Student: The target is the small ribosomal subunit protein bS6c from Pyropia yezoensis: MLTAENIQLNCYETVYILKSDLNEDKTLSIINDYKSMLTNGGAKNIVLQHRGRRHLSYTINDYHDGIYVQVNYEGNGQLVKSFEKSLRFDDNIIRYLTNKQKRNIKKDS

The starting binder is a nanobody, numbered sequentially along its chain: QLQLVESGGGLVQAGGSMRLSCAASRNSDIYYWGWHRQAPGKQRELVAKILISNTSYADSVKGRFTISRDNTKNTVYLQMNSLKVEDTAVYYCAAIALYTGLTYWGQGTQVTVSS

The predicted pose of the binder on its target:
Amino acid sequence: MLTAENIQLNCYETVYILKSDLNEDKTLSIINDYKSMLTNGGAKNIVLQHRGRRHLSYTINDYHDGIYVQVNYEGNGQLVKSFEKSLRFDDNIIRYLTNKQKRNIKKDS
Amino acid sequence: QLQLVESGGGLVQAGGSMRLSCAASRNSDIYYWGWHRQAPGKQRELVAKILISNTSYADSVKGRFTISRDNTKNTVYLQMNSLKVEDTAVYYCAAIALYTGLTYWGQGTQVTVSS
Repeated sequence: MLTAENIQLNCYETVYILKSDLNEDKTLSIINDYKSMLTNGGAKNIVLQHRGRRHLSYTINDYHDGIYVQVNYEGNGQLVKSFEKSLRFDDNIIRYLTNKQKRNIKKDS
Repeated sequence: QLQLVESGGGLVQAGGSMRLSCAASRNSDIYYWGWHRQAPGKQRELVAKILISNTSYADSVKGRFTISRDNTKNTVYLQMNSLKVEDTAVYYCAAIALYTGLTYWGQGTQVTVSS
């Protein structure tokens, strides 16, 4: 039986970059799909930021710019693996990167 | 253990239609479904996929094949219309489960298109 002490969520930030030639409806559909995937995988405190079209520091698959999406969330390691695997298999994703953040420590502003 | 069971293959005349099914053996949250095929002497190729809710197709089958799924049955389908002799292959179902992150494959089902 799993208890609260056996379940550990960590804070993550994933930035993923969409192909710049996607239309707005397709872009939003993909973003919503990944938000739903995180929710279904047990992610908590999901904060999504559409950071807009930005220039790439180098060309990736003949793209010079991309649509940046930042997602902050709390989840377990398996969810992060599945999320990154889905991004890897998505032809619409140019690049992605996940950073693990300090857990369970909150700073006063 | 998640197992994939394919069905629906067989012999069909060129110009005909056929529907393949692939059912997952247990209730899992599958975020990727794929149909692949391998013709004699060729490498396995992706034919159609669903990634979360987005479908895509190989150029050779666009407009003729349709991938769909029924989440209540944990089943993916491949509707194949206007079949050609070059569609003859063993067709494999693939799935990736959210909670394990593992890729699962079916055993394959033979599709033979006769002229």

Where do they meet?

Tutor: Every structure and outcome here comes from computation, not from an assay. The site is mostly helical. The binder's CDR2 covers the target's Tyr34, Met37 and Phe89, beside an acidic patch of Asp33, Asp90 and Asp91. CDR3 reaches the target's Asn40, Gly41, Ser82 and Lys85, while CDR1 rests on Met37 and Ser86. Each trial mutates the working design, meaning the best binder so far.

Student: What does Asp29Ile do in CDR1?

Tutor: Predicted affinity is essentially unchanged, so Asp29 stays. Either side chain only grazes the target's Asn40, which may be why trading a charge for a hydrocarbon matters so little.

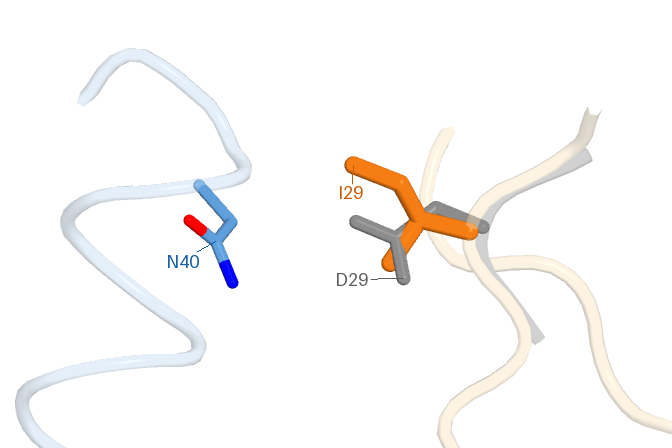
Asp29Ile beside target Asn40, with the old side chain gray, the new one orange and target residues blue. In every panel, a dashed line is a polar contact in that particular model; the text counts only contacts that most of the models share.

Student: And Asn54Asp in CDR2?

Tutor: Predicted affinity falls sharply. Asn54 hydrogen bonds to the target's Lys26 and Asp33, whereas the variant cannot be placed reliably. Aspartate lacks the amide's hydrogen bond donor and would bring negative charge to an acidic patch, so repulsion is a plausible cause.

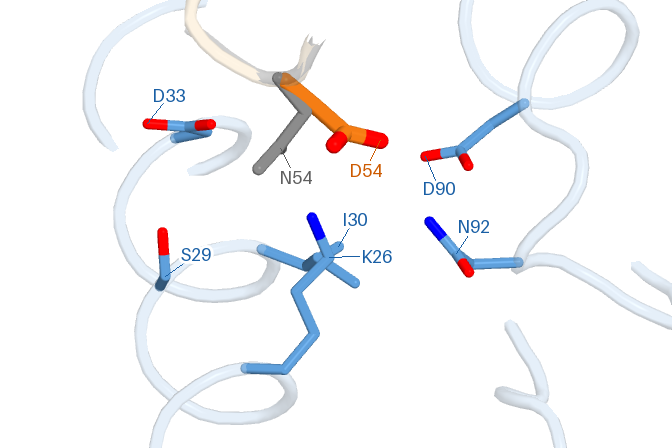
Asn54Asp laid onto the earlier pose, near target Lys26, Asp33 and Asp90.

Student: What about Tyr31Pro with Ser53Asn?

Tutor: The pair is predicted to diminish binding greatly. In the working design, Tyr31 lies against the target's Met37 and Ser86, and Ser53 hydrogen bonds to its Asp33. The variant has no dependable pose, and the blame cannot be divided between the mutations.

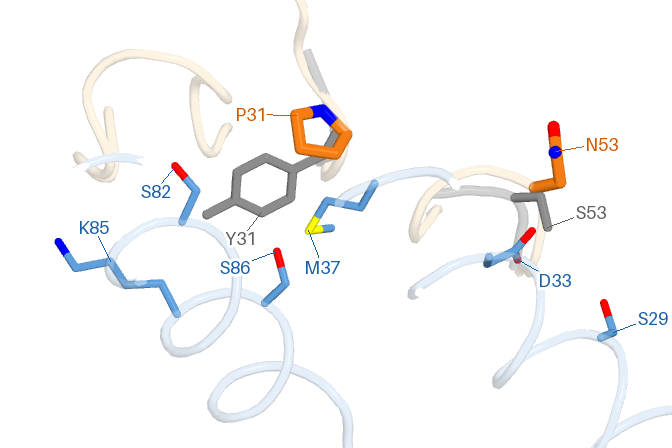
Tyr31Pro and Ser53Asn with target Asp33, Met37 and Ser86.

Student: Suppose Tyr31Pro comes with Ile96Leu in CDR3.

Tutor: Predicted affinity falls. Proline keeps the contact with target Met37 but gives up Ser86. Leu96 stays on target Lys85 and exchanges Phe89 for Ser82 and Ser86. Neighbours shift too: binder Gly101 gains a backbone hydrogen bond to target Ser82, while binder Ile52 and Leu98 lose target Tyr34 and Met37, respectively. The lost packing may outweigh the gains.

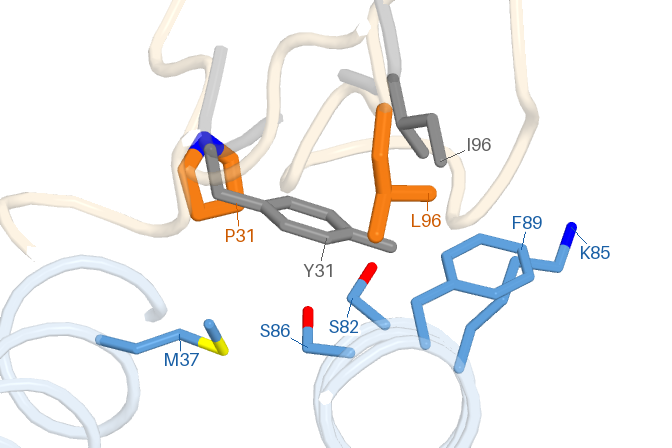
Tyr31Pro and Ile96Leu among target Met37, Ser82, Lys85 and Phe89.

Student: How do Leu51Phe and Ile96Thr fare together?

Tutor: There is a large fall in predicted affinity. Leu51 sits against the target's Ser86, Phe89 and Asp90, and Ile96 against its Lys85 and Phe89. Extra bulk at one position or polarity at the other could disturb that packing, but the new contacts are uncertain.

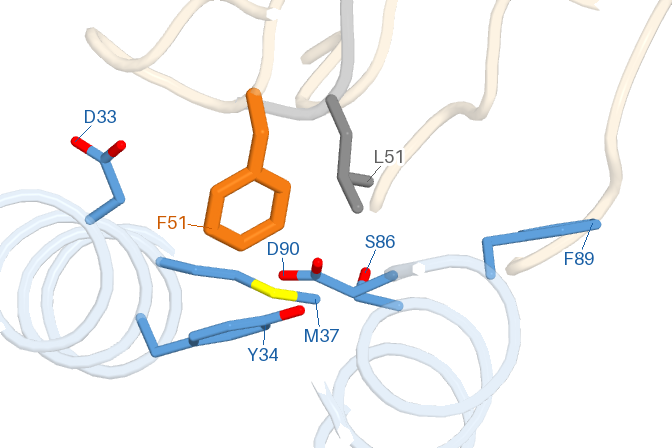
Leu51Phe with target Tyr34, Ser86, Phe89 and Asp90.

Student: And Leu51Phe alone?

Tutor: It too is predicted to diminish binding severely, again without a trustworthy pose. This mutation is therefore damaging enough by itself, and the effect of Ile96Thr remains unknown. A rigid ring probably cannot fit where leucine nestles beside target Phe89.

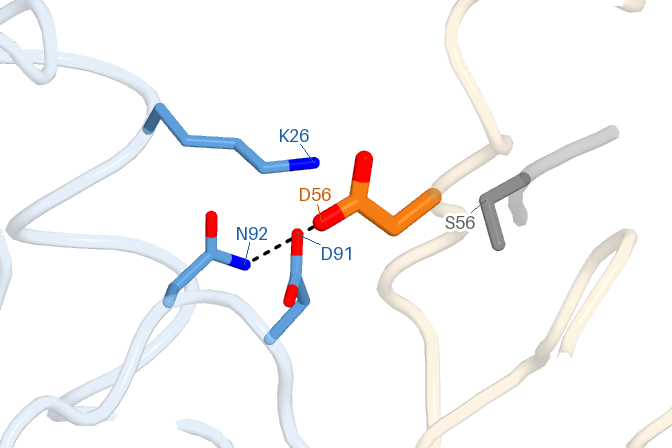
Leu51Phe amid target Ile30, Tyr34, Ser86, Phe89 and Asp90.

Student: What happens with Ser56Asp in CDR2?

Tutor: Predicted affinity falls. Serine only brushes the target's Asp91. Aspartate gains a hydrogen bond to target Asn92 but lies close to Asp90, and the like charges probably cost more than new hydrogen bonds return.

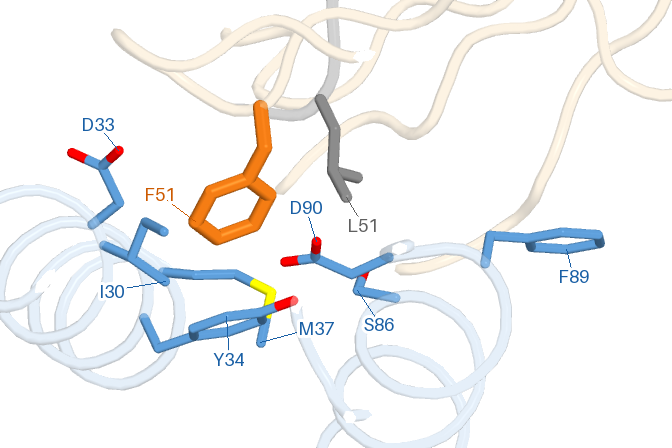
Ser56Asp near target Lys26, Asp91 and Asn92.

Student: What of Ile52Val with Ala97Asp?

Tutor: Predicted affinity falls steeply. Ile52 contacts the target's Asp33, Tyr34 and Met37, while Ala97 in CDR3 scarcely reaches its Ser82. Valine might underfill the first site, or aspartate might bury a charge at the second. With no reliable pose, both remain guesses.

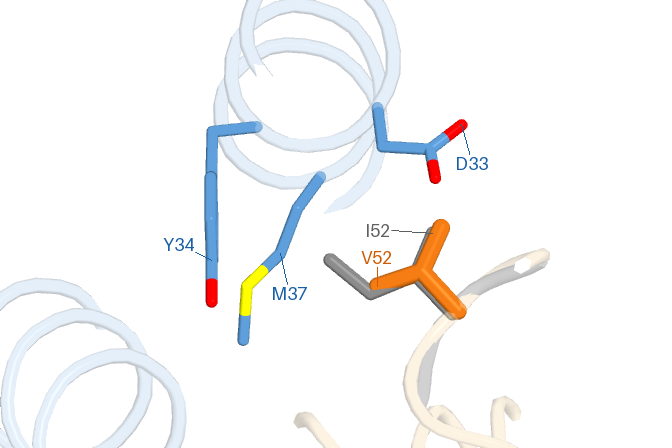
Ile52Val laid onto the earlier pose, against target Asp33, Tyr34 and Met37.

Student: How about Tyr99Asp in CDR3?

Tutor: That is predicted to diminish binding. Tyrosine hydrogen bonds to the backbone of target Asn40. Aspartate, apparently too short to do the same, is left skimming target Gln78.

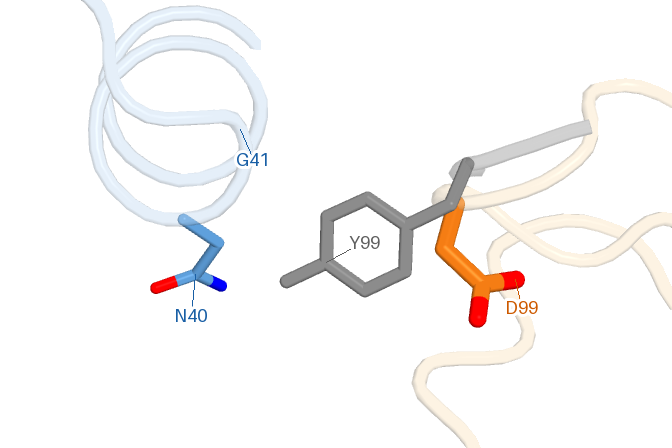
Tyr99Asp beside target Asn40 and Gly41.

Student: And Ser28Val with Thr103Asp?

Tutor: Together they are predicted to diminish binding greatly. Ser28 in CDR1 has no lasting target contact, and Thr103 in CDR3 hydrogen bonds to target Lys85. One might expect aspartate to pair with that lysine, but no credible pose emerges, and the contacts do not explain the loss.

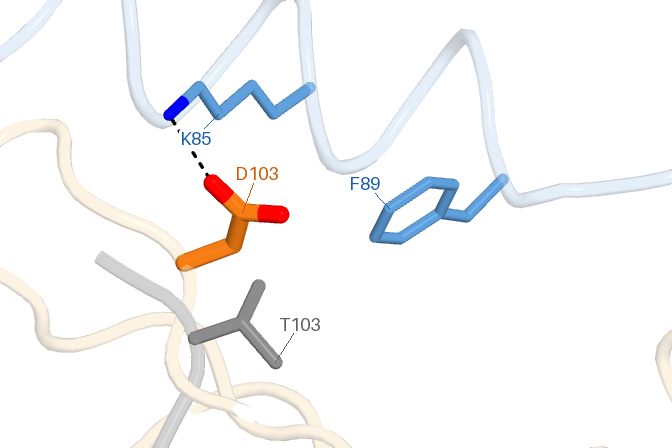
Thr103Asp near target Lys85 and Phe89.

Student: What does Ile52Leu do?

Tutor: Predicted affinity rises, and Leu52 enters the working design. It touches the same target residues as isoleucine, Asp33, Tyr34 and Met37, while binder Asn54 loses its hydrogen bond to Asp33. Moving the branch point outward may improve the fit, though the contacts alone do not show why.

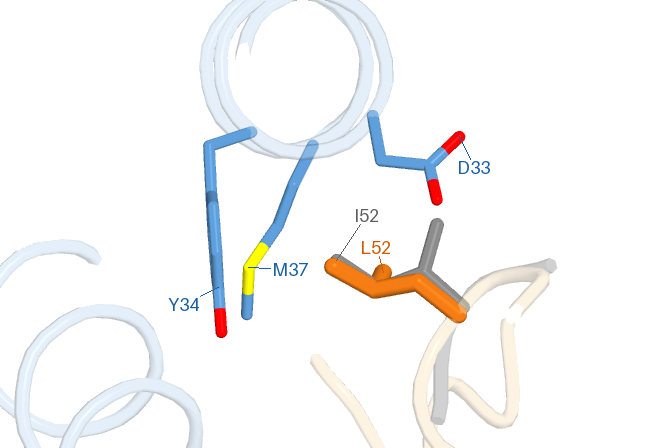
Ile52Leu against target Asp33, Tyr34 and Met37.

Student: And Ser53Thr next door?

Tutor: Predicted affinity holds steady, so Ser53 remains. Both residues hydrogen bond to target Asp33 through backbone and side chain. Threonine adds some packing there, to no evident benefit.

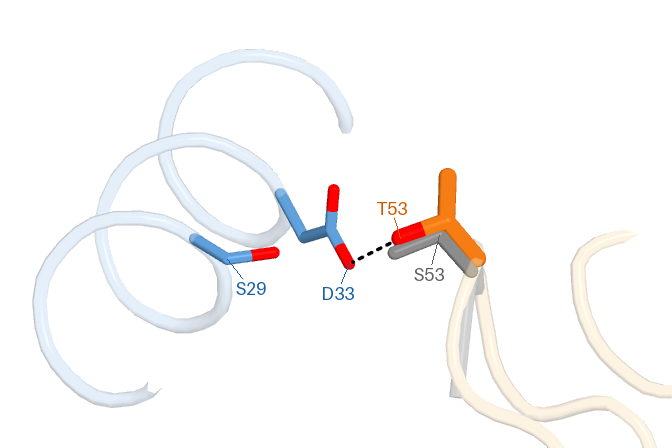
Ser53Thr beside target Ser29 and Asp33.

Student: What about Asn54Arg?

Tutor: It is predicted to boost binding, and Arg54 is carried forward with Leu52. In place of asparagine's hydrogen bond to target Lys26, arginine forms salt bridges with the target's Asp33 and Asp90 and leans on Ile30. Charge complementarity would explain both this gain and the loss with aspartate.

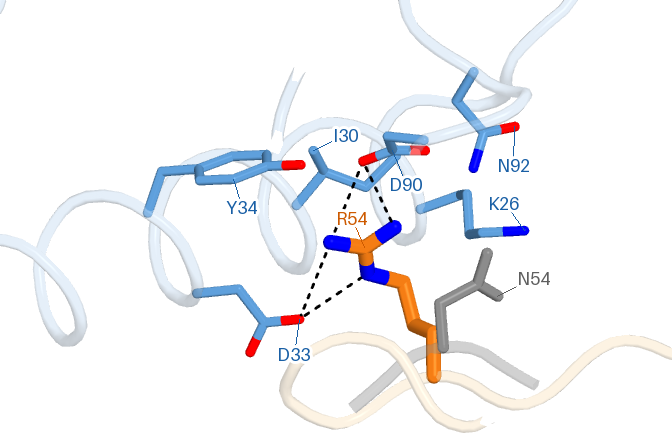
Asn54Arg among target Lys26, Ile30, Asp33 and Asp90.

Student: How does Leu52Ala fare?

Tutor: Predicted affinity falls a long way, and the pose becomes uncertain. A methyl group presumably cannot cover the target's Asp33, Tyr34 and Met37 as leucine or isoleucine does. The valine trial fits that reading, although it included another mutation.

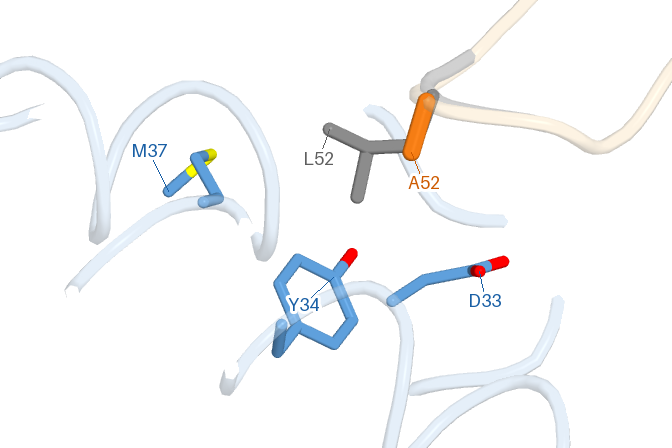
Leu52Ala facing target Asp33, Tyr34 and Met37.

Student: And Leu98Tyr in CDR3?

Tutor: This mutation is predicted to diminish binding. Leucine lies on the target's Met37, Asn40 and Gly41, with a backbone hydrogen bond to Ser82. Tyrosine instead rests on target Gln78 and Ser82, its backbone bonding to Gln78, and binder Tyr31 loses a hydrogen bond to the Ser82 backbone. The ring seems too large for leucine's niche.

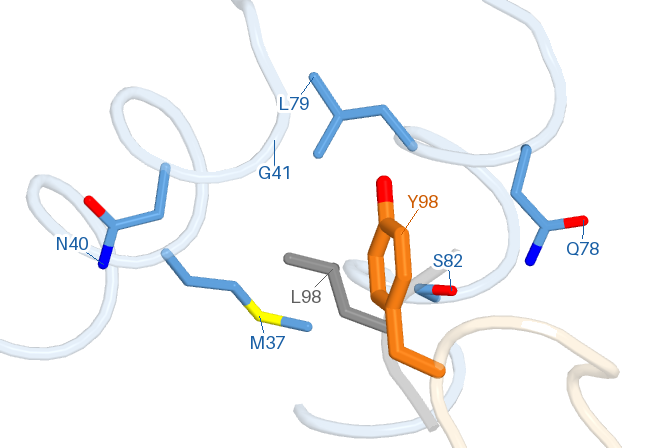
Leu98Tyr with target Met37, Asn40, Gly41, Gln78 and Ser82.

Student: What do Tyr31Pro and Ile96Leu do in the present working design?

Tutor: Here predicted affinity rises, and both are kept. Pro31 retains only target Met37, and Leu96 trades target Phe89 for Ser82 while staying on Lys85. The backbones of binder Ala97 and Gly101 gain hydrogen bonds to Ser82, although binder Ser53 loses its backbone bond to Asp33 and Thr103 its bond to Lys85.

The same pair is unfavorable without Leu52 and Arg54. This time binder positions 52 and 98 keep their packing, so perhaps the altered CDR2 lets CDR3 settle at less cost. Neither mutation can take the credit alone.

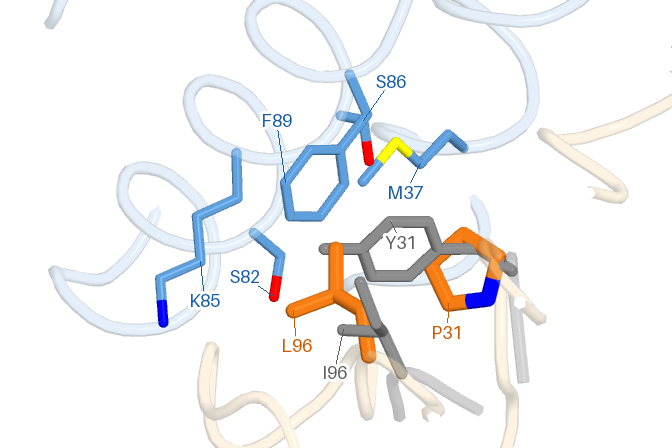
Tyr31Pro and Ile96Leu with target Met37, Ser82, Lys85 and Phe89.

Student: What about Thr100Ser in CDR3?

Tutor: Predicted binding is about the same, and Thr100 stays. Both residues make only glancing contact around the target's Gln78 and Lys81. Binder Tyr99 loses its hydrogen bond to target Asn40, which suggests that this bond is not the whole explanation for Tyr99Asp.

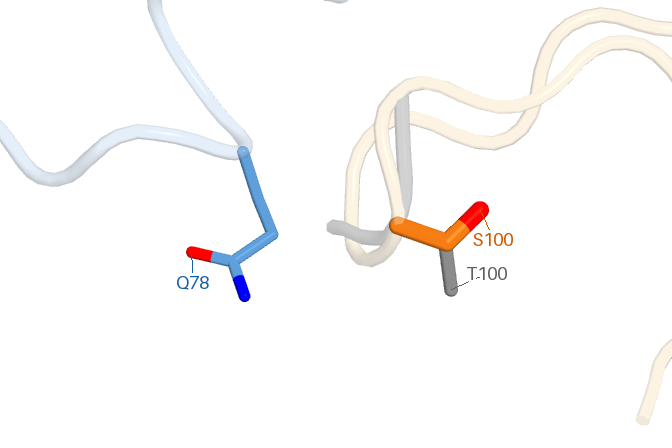
Thr100Ser near target Gln78.

Student: And Leu96Glu?

Tutor: It is predicted to diminish binding sharply. Glutamate still lies along target Lys85, without a salt bridge, and hydrogen bonds to Ser82 and Ser86. However, binder Ala97 and Gly101 lose their backbone bonds to Ser82, and Tyr99 loses its bond to target Asn40. The carboxylate may compete with its own loop for Ser82, and it is costly to remove from water.

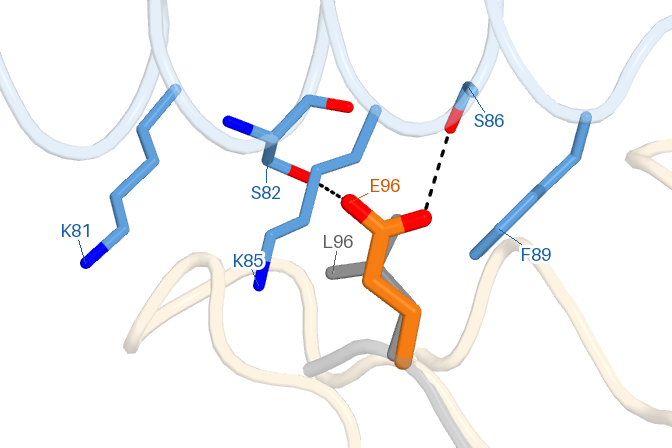
Leu96Glu among target Ser82, Lys85 and Ser86.

Student: How about Thr100Ser with Gly101Thr?

Tutor: Predicted affinity falls, so neither is adopted. Ser100 hardly meets the target. Thr101 keeps the backbone bond to target Lys85 and touches Lys81, but loses glycine's bond to Ser82. Despite some new contacts elsewhere, binder Leu96 and Ala97 also lose their hold on Ser82, and Leu98 leaves target Met37. Since Thr100Ser alone is neutral, replacing the small, flexible glycine is the likelier cause.

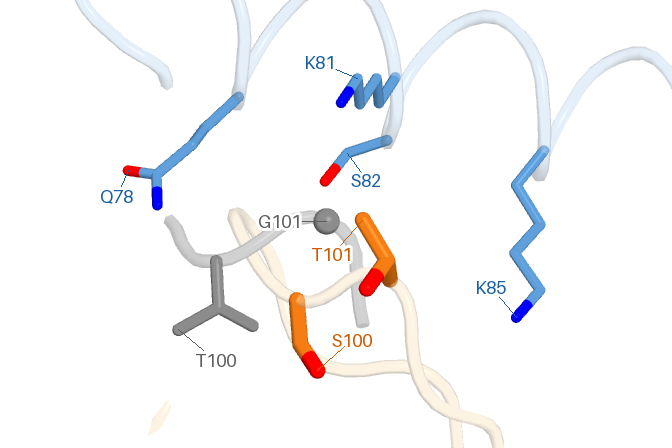
Thr100Ser and Gly101Thr beside target Gln78, Lys81, Ser82 and Lys85.

Student: Which design is best overall?

Tutor: The one carrying Tyr31Pro, Ile52Leu, Asn54Arg and Ile96Leu. Its predicted affinity is far above that of the start, and its interface is modelled with confidence: QLQLVESGGGLVQAGGSMRLSCAASRNSDIPYWGWHRQAPGKQRELVAKILLSRTSYADSVKGRFTISRDNTKNTVYLQMNSLKVEDTAVYYCAALALYTGLTYWGQGTQVTVSS

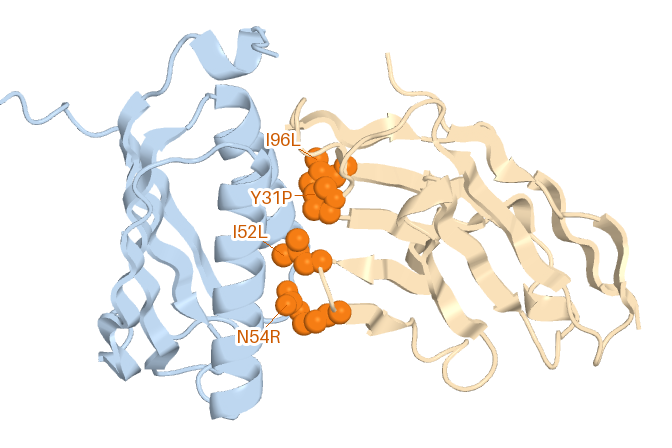
The final complex, with the target pale blue, the binder pale orange and side chains that differ from the start as orange spheres.

Student: So what does this target want from a binder?

Tutor: In CDR2, the predictions favor positive charge facing the acidic patch: binder Arg54 pairs with target Asp33 and Asp90, and binder Lys49, never varied here, with Asp91. They also favor aliphatic side chains of matching size, with Leu51 on the target's Ser86 and Asp90 and Leu52 on its Tyr34 and Met37. Serine or threonine at binder position 53 supplies a hydroxyl for target Asp33.

In CDR3, they favor Leu96 against target Lys85, Leu98 against target Met37, and Tyr99 by target Asn40 and Gly41, while the backbones of binder Ala97, Leu98 and Gly101 engage target Ser82. Pro31 and Leu96 help as a pair only with the revised CDR2, so a rejected change can deserve another try in a new background.

The predictions argue against acidic residues at binder positions 54, 56, 96 and 99, aromatic rings at 51 and 98, a small side chain at 52, and probably added bulk at 101. A new hydrogen bond appears to be a poor trade when it brings like charges together or displaces the loop's backbone contacts.